Student: How does a nanobody hold a surface where flexible, positively charged side chains lie among greasy ones? The target is an archaeal four helix bundle protein.

Target sequence: MQDFKKLKVWQESRELVKEIYKITEKFPMNEQYGITSQMRRAVTSISANIAEGCGKATQKEFRRFLVIANGSNKEVENFLIISNDLGYVNGVQLGEISQRYEKIGKMLTSLIKKLR

Starting nanobody: EVQLVESGGGLVQPGGSLRLSCAASGFTVSTYIMAWFRQAPGKEREGVSGILSEFGIIYYADSVKGRFTISSDNAKNTVYLQMNSLRPEDTAVYYCARPKEDFARNLDESGYAYWGKGTLVTVSS

The predicted pose of the binder on its target:
């Protein structure tokens, strides 16, 4: 079992959660149960699955939850691209946030490979 | 050329402490699951502790949890094993190892291909 608070990828995911909650505060109210809700669910799932994986007794189970977290990270990328298409997120905002989820994706992919 | 050089072994009384060092060259320690193994006389070699410092991941065998601490200094390309509250059953040759690939199973010797010569730790009154 691992201490998730010491995992660098969890620390990065924690920052992405803050960024997504901040940027979605400005989304139209009619998205409250639409893309706002879906994006917040996806981004919190990244950190939650990393933390849950750290509580597992085996490396195989830990790795499985990292794979799930990586999937949620891809969902965040998808929602941000769509939010930009809809005009809710401008290109500067998208560019800044993309550095974080891309870093998380590279970290998860590399770690998943090293735990096989 | 991959090289691993252990140091810091010696004779110590029960309850004592030692710090082992593993100086590595020819590769970057932080990107591998580096591990300490030990072999007592007449016993099979067993995993003690492992570290993947790039991600902050650490492993311990149950027999050493709470007594041993693994760490790395990535600037020195060196892995350490701090051994506290030493017991006679900790007597062994301690080996630093790197896996053949950039992946490995938790404390499973079969994935490890590069080994130091070992450093002897004797715990005796």
């Amino acid at each position: 079992m691992q201490d998730f608070k010491k995992l660098k990828v969890w620390q990065e995911s924690r920052e992405l959660v803050k960024e997504i909650y901040k940027i979605t505060e400005k989304f139209p109210m009619n998205e409250q149960y639409g893309i706002t809700s879906q994006m917040r669910r996806a981004v919190t799932s990244i950190s939650a699955n990393i933390a849950e994986g750290c509580g597992k007794a085996t490396q195989k189970e830990f790795r499985r939850f990292l794979v799930i977290a990586n999937g949620s990270n891809k969902e965040v990328e998808n929602f941000l691209i769509i939010s930009n298409d809809l005009g809710y997120v401008n290109g500067v905002q998208l560019g800044e946030i993309s550095q974080r989820y891309e870093k998380i994706g590279k970290m998860l992919t590399s770690l998943i490979k090293k735990l096989r | 050329e991959v090289q691993l050089v252990e140091s810091g072994g010696g004779l110590v009384q029960p309850g004592g402490s030692l710090r082992l060092s593993c100086a590595a060259s020819g590769f970057t320690v932080s990107t591998y699951i580096m591990a300490w193994f030990r072999q007592a006389p007449g016993k099979e070699r067993e995993g003690v502790s492992g570290i993947l410092s790039e991600f902050g991941i650490i492993y311990y065998a149950d027999s050493v949890k709470g007594r041993f601490t693994i760490s790395s200094d990535n600037a020195k390309n060196t892995v350490y094993l701090q051994m506290n509250s030493l017991r006679p059953e900790d007597t062994a040759v301690y080996y630093c190892a790197r896996p053949k690939e950039d992946f490995a199973r938790n404390l499973d010797e079969s994935g490890y291909a590069y080994w130091g010569k070992g450093t002897l730790v004797t715990v005796s009154s």

Tutor: It has to bury the greasy patches while leaving the charges with partners or water. Here the target offers Leu7, Phe62, Met107 and Leu111 alongside Lys8, Lys114 and Arg116. Numbering is sequential along each chain, with no antibody scheme. All structures and binding effects are computed predictions, not experimental measurements. Each trial is compared with the reference, the best design so far.

Student: Trial 1 makes Ile57Thr, Phe103Met and Asn106Gln in the binder. Ile57 in CDR2 nestles against the target's Gln2, Leu7, Phe62 and Leu111. In CDR3, Phe103 lies against target Lys114 and Arg116, and Asn106 has a backbone hydrogen bond with target Gln59. Is the variant predicted to bind more strongly?

Tutor: No, far more weakly, and no reliable bound structure emerges. A hydroxyl in a greasy patch could be costly, as could losing a ring, but the mutations cannot be separated.

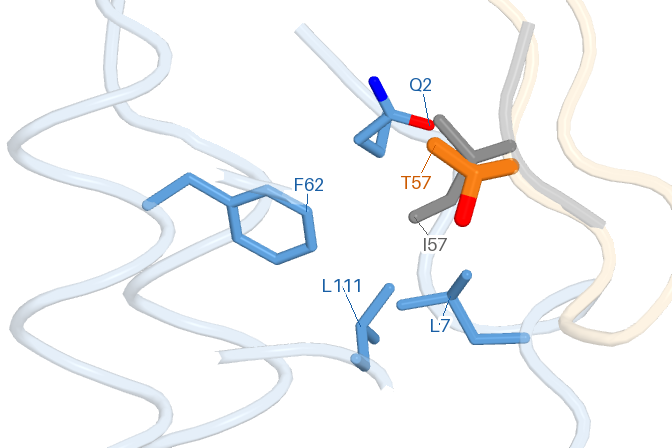
Ile57Thr beside target Gln2, Leu7, Phe62 and Leu111, with the old side chain gray, the new one orange and target residues blue. Here and below, any dashes link polar atoms that lie close in one sampled model; a bond that most other predictions lack is treated as absent in the text.

Student: Trial 2 is Asp102Tyr in CDR3, where the aspartate forms a salt bridge with target Lys114. Sort it: stronger, weaker or no change?

Tutor: Much weaker predicted binding. Tyrosine rests against Lys114 but cannot pair with its charge, and binder Glu54 loses its backbone hydrogen bond with target Lys8. I infer that packing is a poor substitute for an acid here.

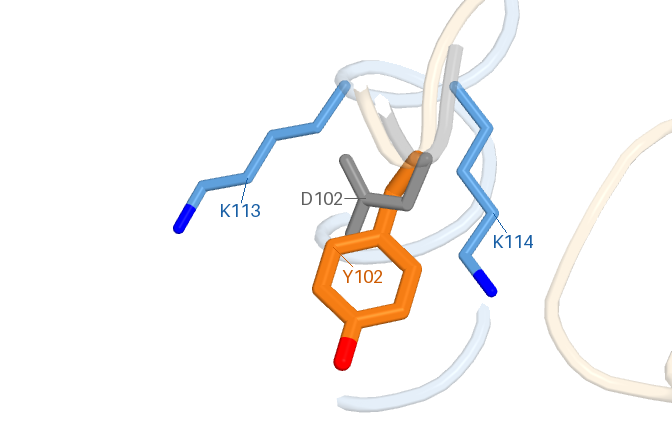
Asp102Tyr with target Lys113 and Lys114.

Student: Trial 3 combines Glu54Tyr, Tyr59Arg and Phe103Val. In CDR2, Glu54 has that Lys8 bond and a salt bridge to target Lys114, while binder Tyr59 hydrogen-bonds to target Gln59. Phe103 covers target Lys114 and Arg116. Could this cost the binder some grip?

Tutor: Yes, the predicted grip loosens greatly, and the binder's placement is uncertain. Removing an acid and adding arginine may suit this positive surface badly, though the ring is gone too.

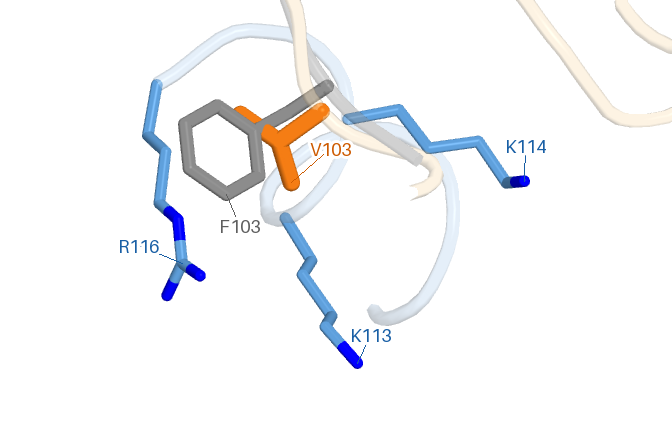
Phe103Val, laid onto the reference pose, with target Lys113, Lys114 and Arg116.

Student: Trial 4 brings Ile33Phe, Ser53Asp and Phe55Leu. Ile33 in CDR1 grazes target Lys114. In CDR2, Ser53 has a backbone hydrogen bond with target Lys8, and Phe55 sits against target Met107, Ser110, Leu111 and Lys114. Can you tell me whether binding improves or worsens?

Tutor: It is predicted to worsen sharply, with no dependable complex to inspect. Leucine may cover that patch less well than a flat ring, but either accompanying mutation could be responsible.

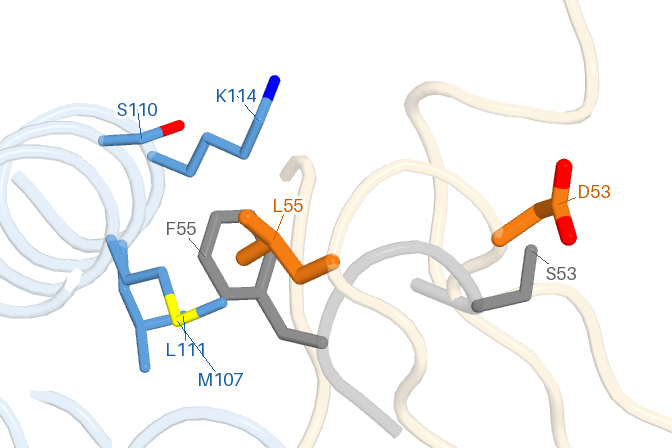
Phe55Leu and Ser53Asp with target Met107, Ser110, Leu111 and Lys114.

Student: Trial 5 is Leu52Thr, Ser53Tyr and Phe55Tyr, all in CDR2. Leu52 leans on target Lys114, Ser53 bonds with target Lys8, and Phe55 occupies the patch around target Leu111. Does this make a better binder?

Tutor: No, a far worse one by prediction, with no convincing binding arrangement. Threonine offers less greasy surface, while the tyrosines add bulk and hydroxyls. Any of these might disturb the loop's fit.

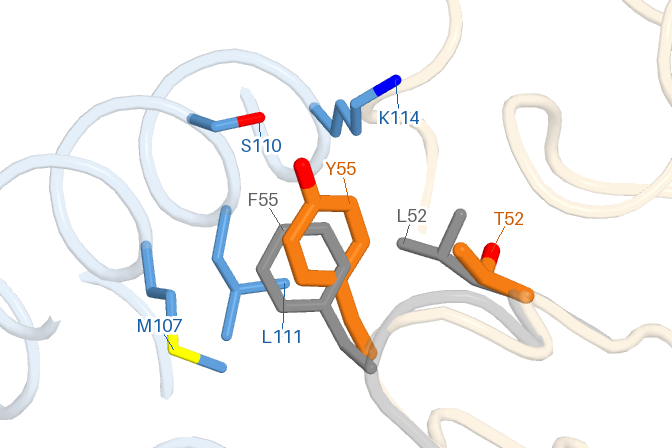
Phe55Tyr and Leu52Thr, laid onto the reference pose, with target Met107, Ser110, Leu111 and Lys114.

Student: Trial 6 has Gly56Ser, Phe103Glu and Asn106Gln. Gly56 in CDR2 skims target Gln2, Lys6 and Leu7, Phe103 covers target Lys114 and Arg116, and Asn106 bonds with target Gln59. Is this variant stronger than the reference?

Tutor: No, it is predicted to be weaker. Glu103 forms a salt bridge with Arg116 but leaves Lys114. Gln106 touches Gln59 without the hydrogen bond, Ser56 stays peripheral, and binder Ser53 loses its bond with target Lys8. The new charge pair apparently cannot offset the combined losses.

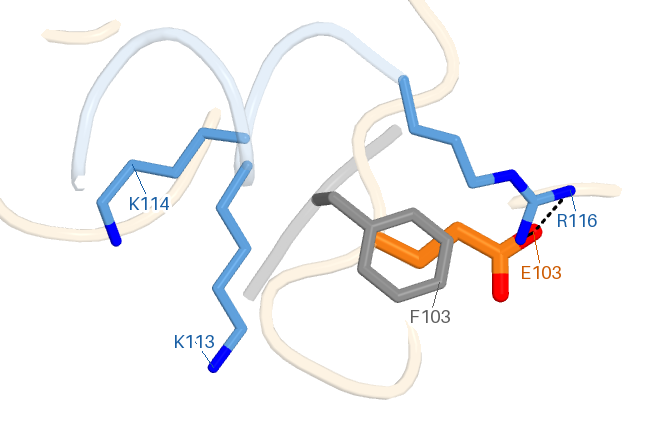
Phe103Glu with target Lys113, Lys114 and Arg116.

Student: Trial 7 joins Ile57Val, Pro99Glu and Arg105Glu. Ile57 contacts target Gln2, Leu7, Phe62 and Leu111. In CDR3, Pro99 has no lasting target contact, and Arg105 brushes target Gln59 and Arg116. Stronger, weaker or unchanged?

Tutor: Far weaker in the prediction, and the docking is unresolved. Extra acids evidently do not guarantee a fit to a positive surface. The replaced CDR3 residues may help shape their loop, but that is conjecture.

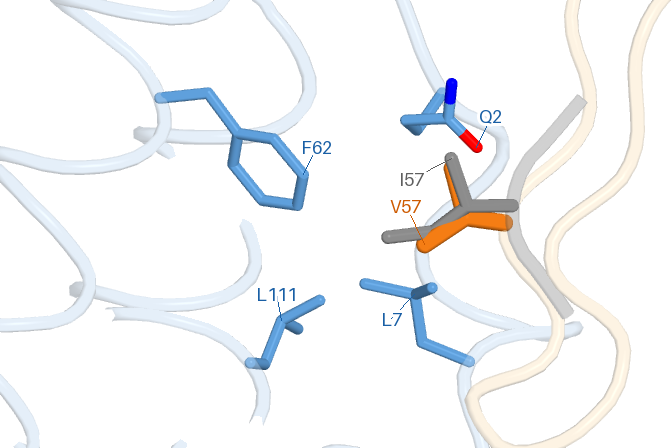
Ile57Val with target Gln2, Leu7, Phe62 and Leu111.

Student: Trial 8 is Phe103Leu alone, replacing the ring against target Lys114 and Arg116. Could that loosen the grip?

Tutor: Yes, the modelled grip loosens. Leucine only grazes Lys114. Binder Leu52 also loses its packing there, and binder Glu54 loses its salt bridge and its bond with target Lys8. An aromatic face can lie along lysine and arginine side chains, so the ring may hold Lys114 in place for other partners.

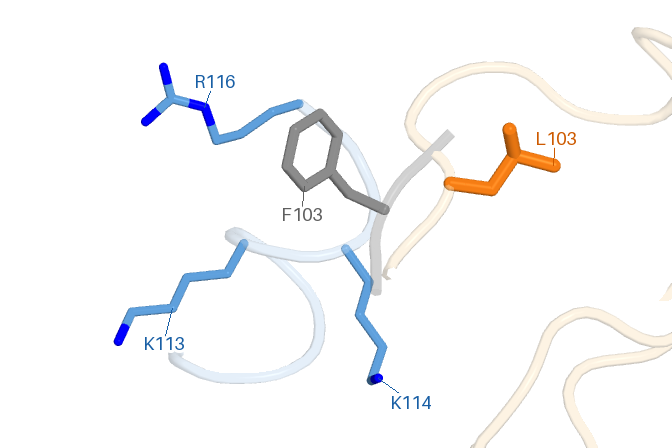
Phe103Leu with target Lys113, Lys114 and Arg116.

Student: Trial 9 puts Phe103Ile at that same contact with target Lys114 and Arg116. Does it improve or worsen binding?

Tutor: It worsens predicted binding. Isoleucine makes only glancing contact with them. Binder Leu52 and Glu54 again lose their hold on Lys114, and binder Asn106 loses its bond with target Gln59. Greasiness alone seems insufficient at position 103.

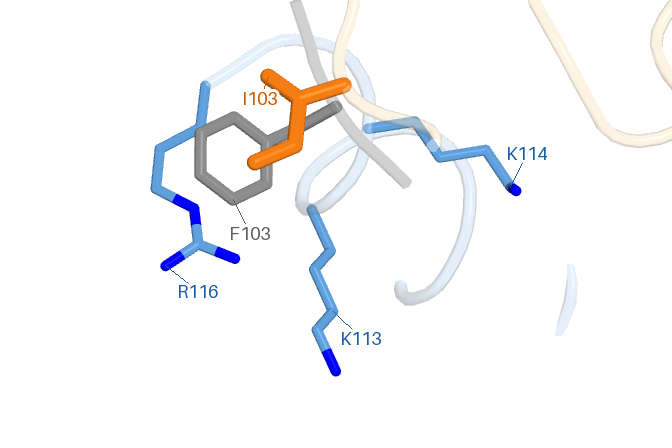
Phe103Ile with target Lys113, Lys114 and Arg116.

Student: Trial 10 makes Ile33Gln, Phe55Tyr and Asn106Tyr. Ile33 brushes target Lys114, Phe55 fills the patch around target Leu111, and Asn106 bonds with target Gln59. Is the result a better binder?

Tutor: No, it is predicted to be much worse, with no trustworthy placement. Tyr55 also appears in trial 5, so its hydroxyl may be unwelcome, but neither trial isolates it.

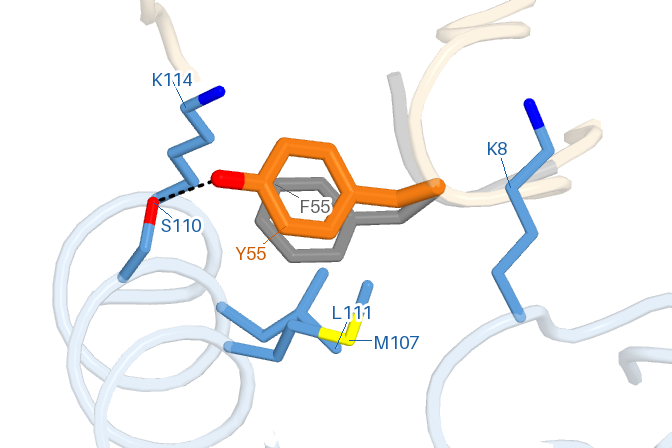
Phe55Tyr with target Lys8, Met107, Ser110, Leu111 and Lys114.

Student: Trial 11 is Ile57Val by itself, shortening the side chain against target Gln2, Leu7, Phe62 and Leu111. Is it a stronger binder than the reference?

Tutor: Yes, stronger by prediction, and it becomes the reference. Valine touches Gln2, Leu7 and Leu111 only lightly, and binder Glu54 loses its bond with target Lys8, so the contacts do not explain the gain. Perhaps a smaller nonpolar residue eases crowding. This also points to the CDR3 mutations as the trouble in trial 7.

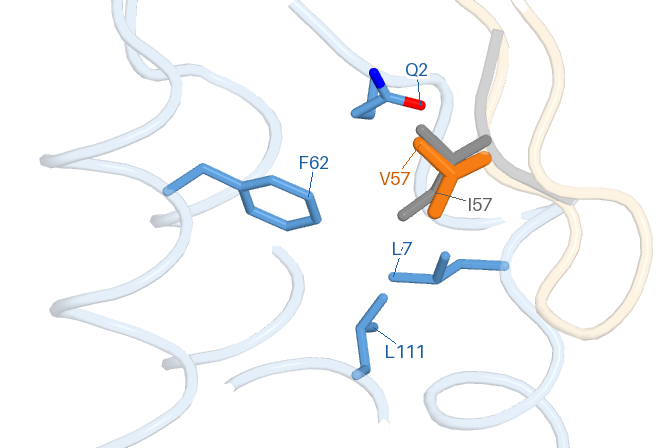
Ile57Val with target Gln2, Leu7, Phe62 and Leu111.

Student: Trial 12 adds Ile33Tyr, Gly56Pro and Phe103Ile to the Val57 design. Ile33 skims target Lys114 and Leu115, Gly56 skims target Gln2 and Lys6 through Lys8, and Phe103 covers target Lys114 and Arg116. Which bin: stronger, weaker or no change?

Tutor: Predicted binding is much weaker. Tyr33 makes no steady contact, Pro56 remains marginal, and Ile103 holds only Arg116. Binder Glu54 regains its Lys8 bond and Val57 settles against Gln2, but binder Ser53, Phe55 and Tyr59 lose their links to target Lys8, Met107 and Gln59, respectively. Proline may distort CDR2, compounding the loss of the ring.

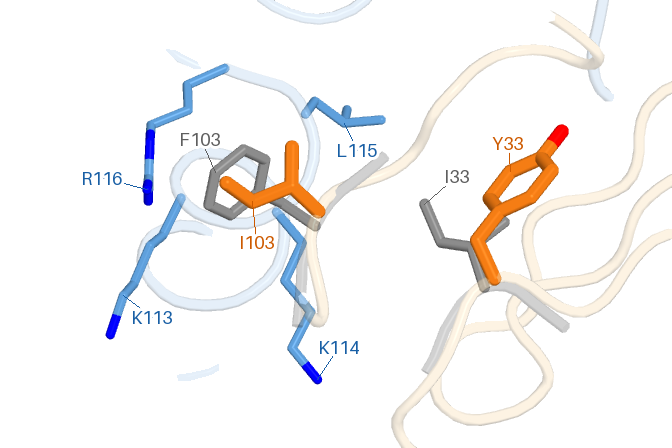
Phe103Ile and Ile33Tyr with target Lys113, Lys114, Leu115 and Arg116.

Student: Trial 13 is Ile33Leu, Ser53Asp and Ala104Tyr. Ile33 brushes target Lys114 and Leu115, while Ser53 and CDR3's Ala104 have backbone hydrogen bonds with target Lys8 and Gln59, respectively. Could this cost some grip?

Tutor: Yes, a great deal in the prediction. Leu33 has no steady contact and Asp53 keeps the Lys8 bond. Tyr104 trades the Gln59 bond for packing against Lys114, while binder Glu54 loses its salt bridge and Phe103 loses its packing. The bulky tyrosine may displace them, though it is not tested alone.

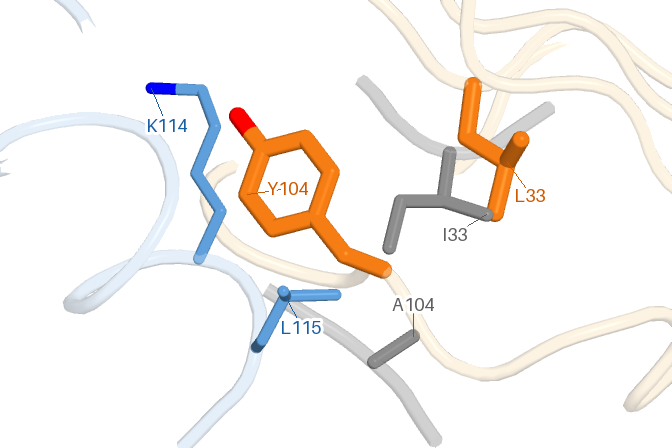
Ala104Tyr and Ile33Leu with target Lys114 and Leu115.

Student: Trial 14 combines Ile33Leu, Tyr59Phe and Asn106Ser. Ile33 grazes target Lys114 and Leu115, and binder Tyr59 and Asn106 each hydrogen-bond with target Gln59. Can you tell me whether binding improves or worsens?

Tutor: It improves in the prediction, so all three mutations join Val57 in the reference. Binder Phe59 lies against target Gln59 and Leu115. Ser106 keeps the backbone bond with Gln59 and adds side-chain hydrogen bonding, while Leu33 has no steady contact. Binder Asp102 gains a salt bridge with target Lys113, and Phe55 loses its packing on Lys114. Serine may satisfy the glutamine while the ring provides nonpolar cover, but no mutation can take sole credit.

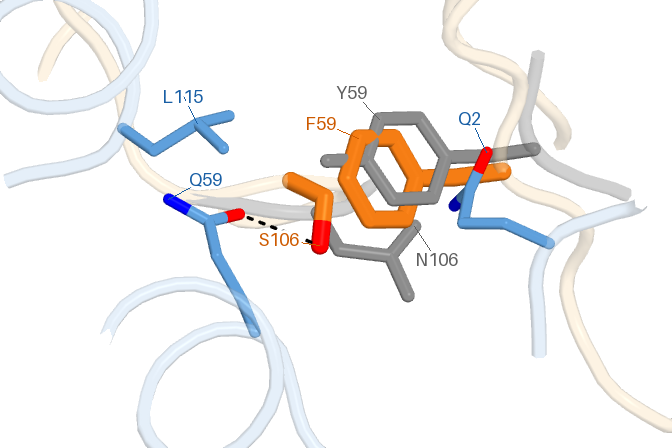
Tyr59Phe and Asn106Ser with target Gln2, Gln59 and Leu115.

Student: Trial 15 is Arg105Asn, where the arginine just brushes target Gln59 and Arg116. Does it make a better binder?

Tutor: No, a worse one by prediction. Asparagine makes the same light contacts. Binder Phe59 gains packing on target Phe62, but binder Ser53 and Phe55 lose backbone hydrogen bonds with target Lys8. The local contacts offer no explanation, so arginine may support the binding geometry indirectly.

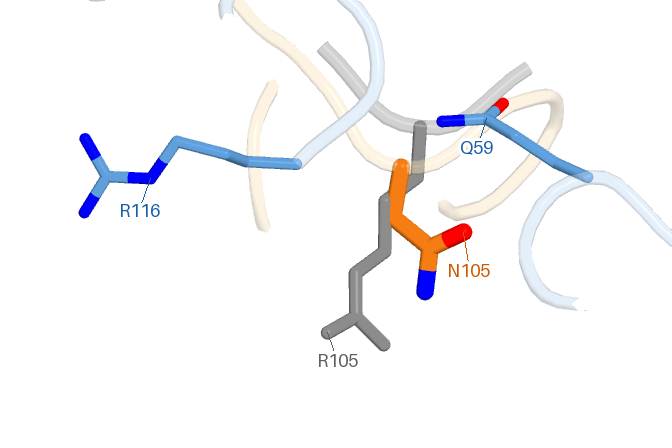
Arg105Asn with target Gln59 and Arg116.

Student: Which design is best overall?

Tutor: The trial 14 design, carrying Ile33Leu, Ile57Val, Tyr59Phe and Asn106Ser. It is predicted to bind far better than the start, with a confidently modelled interface.

Final sequence: EVQLVESGGGLVQPGGSLRLSCAASGFTVSTYLMAWFRQAPGKEREGVSGILSEFGVIFYADSVKGRFTISSDNAKNTVYLQMNSLRPEDTAVYYCARPKEDFARSLDESGYAYWGKGTLVTVSS

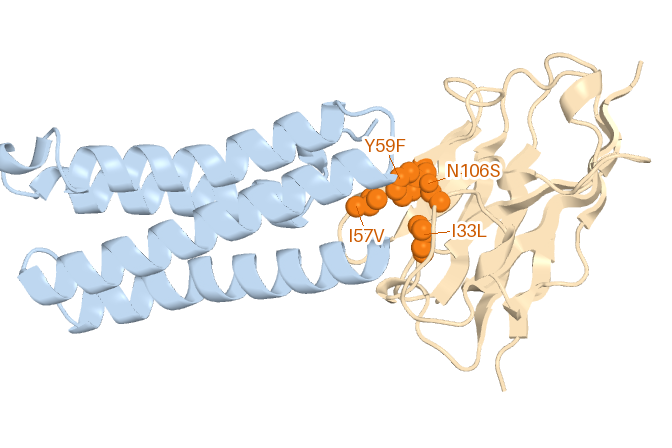
The final complex, with the target pale blue, the binder pale orange and side chains that differ from the start as orange spheres.

Student: So what does this target want from a binder?

Tutor: The predictions favor nonpolar CDR2 side chains on its greasy patches: Phe55 against target Met107, Ser110 and Leu111, and compact Val57, which in the final model sits against target Leu7, Phe62 and Leu111. Around target Gln59, they favor binder Phe59 together with small Ala104 and hydrogen-bonding Ser106. Backbone hydrogen bonds with target Gln2, Lys8 and Lys114 complete the fit.

At the positive end of the helix, they favor acids at binder positions 54 and 102, paired with target Lys114 and Lys113, plus Leu52 against Lys114 and the Phe103 ring across Lys114 and Arg116. They argue against aliphatic replacements for that ring, tyrosine at 102 and asparagine in place of Arg105. Less certainly, since these changes come only in combinations, they discourage replacing Phe55 or Gly56 and adding bulk at 53 or 104.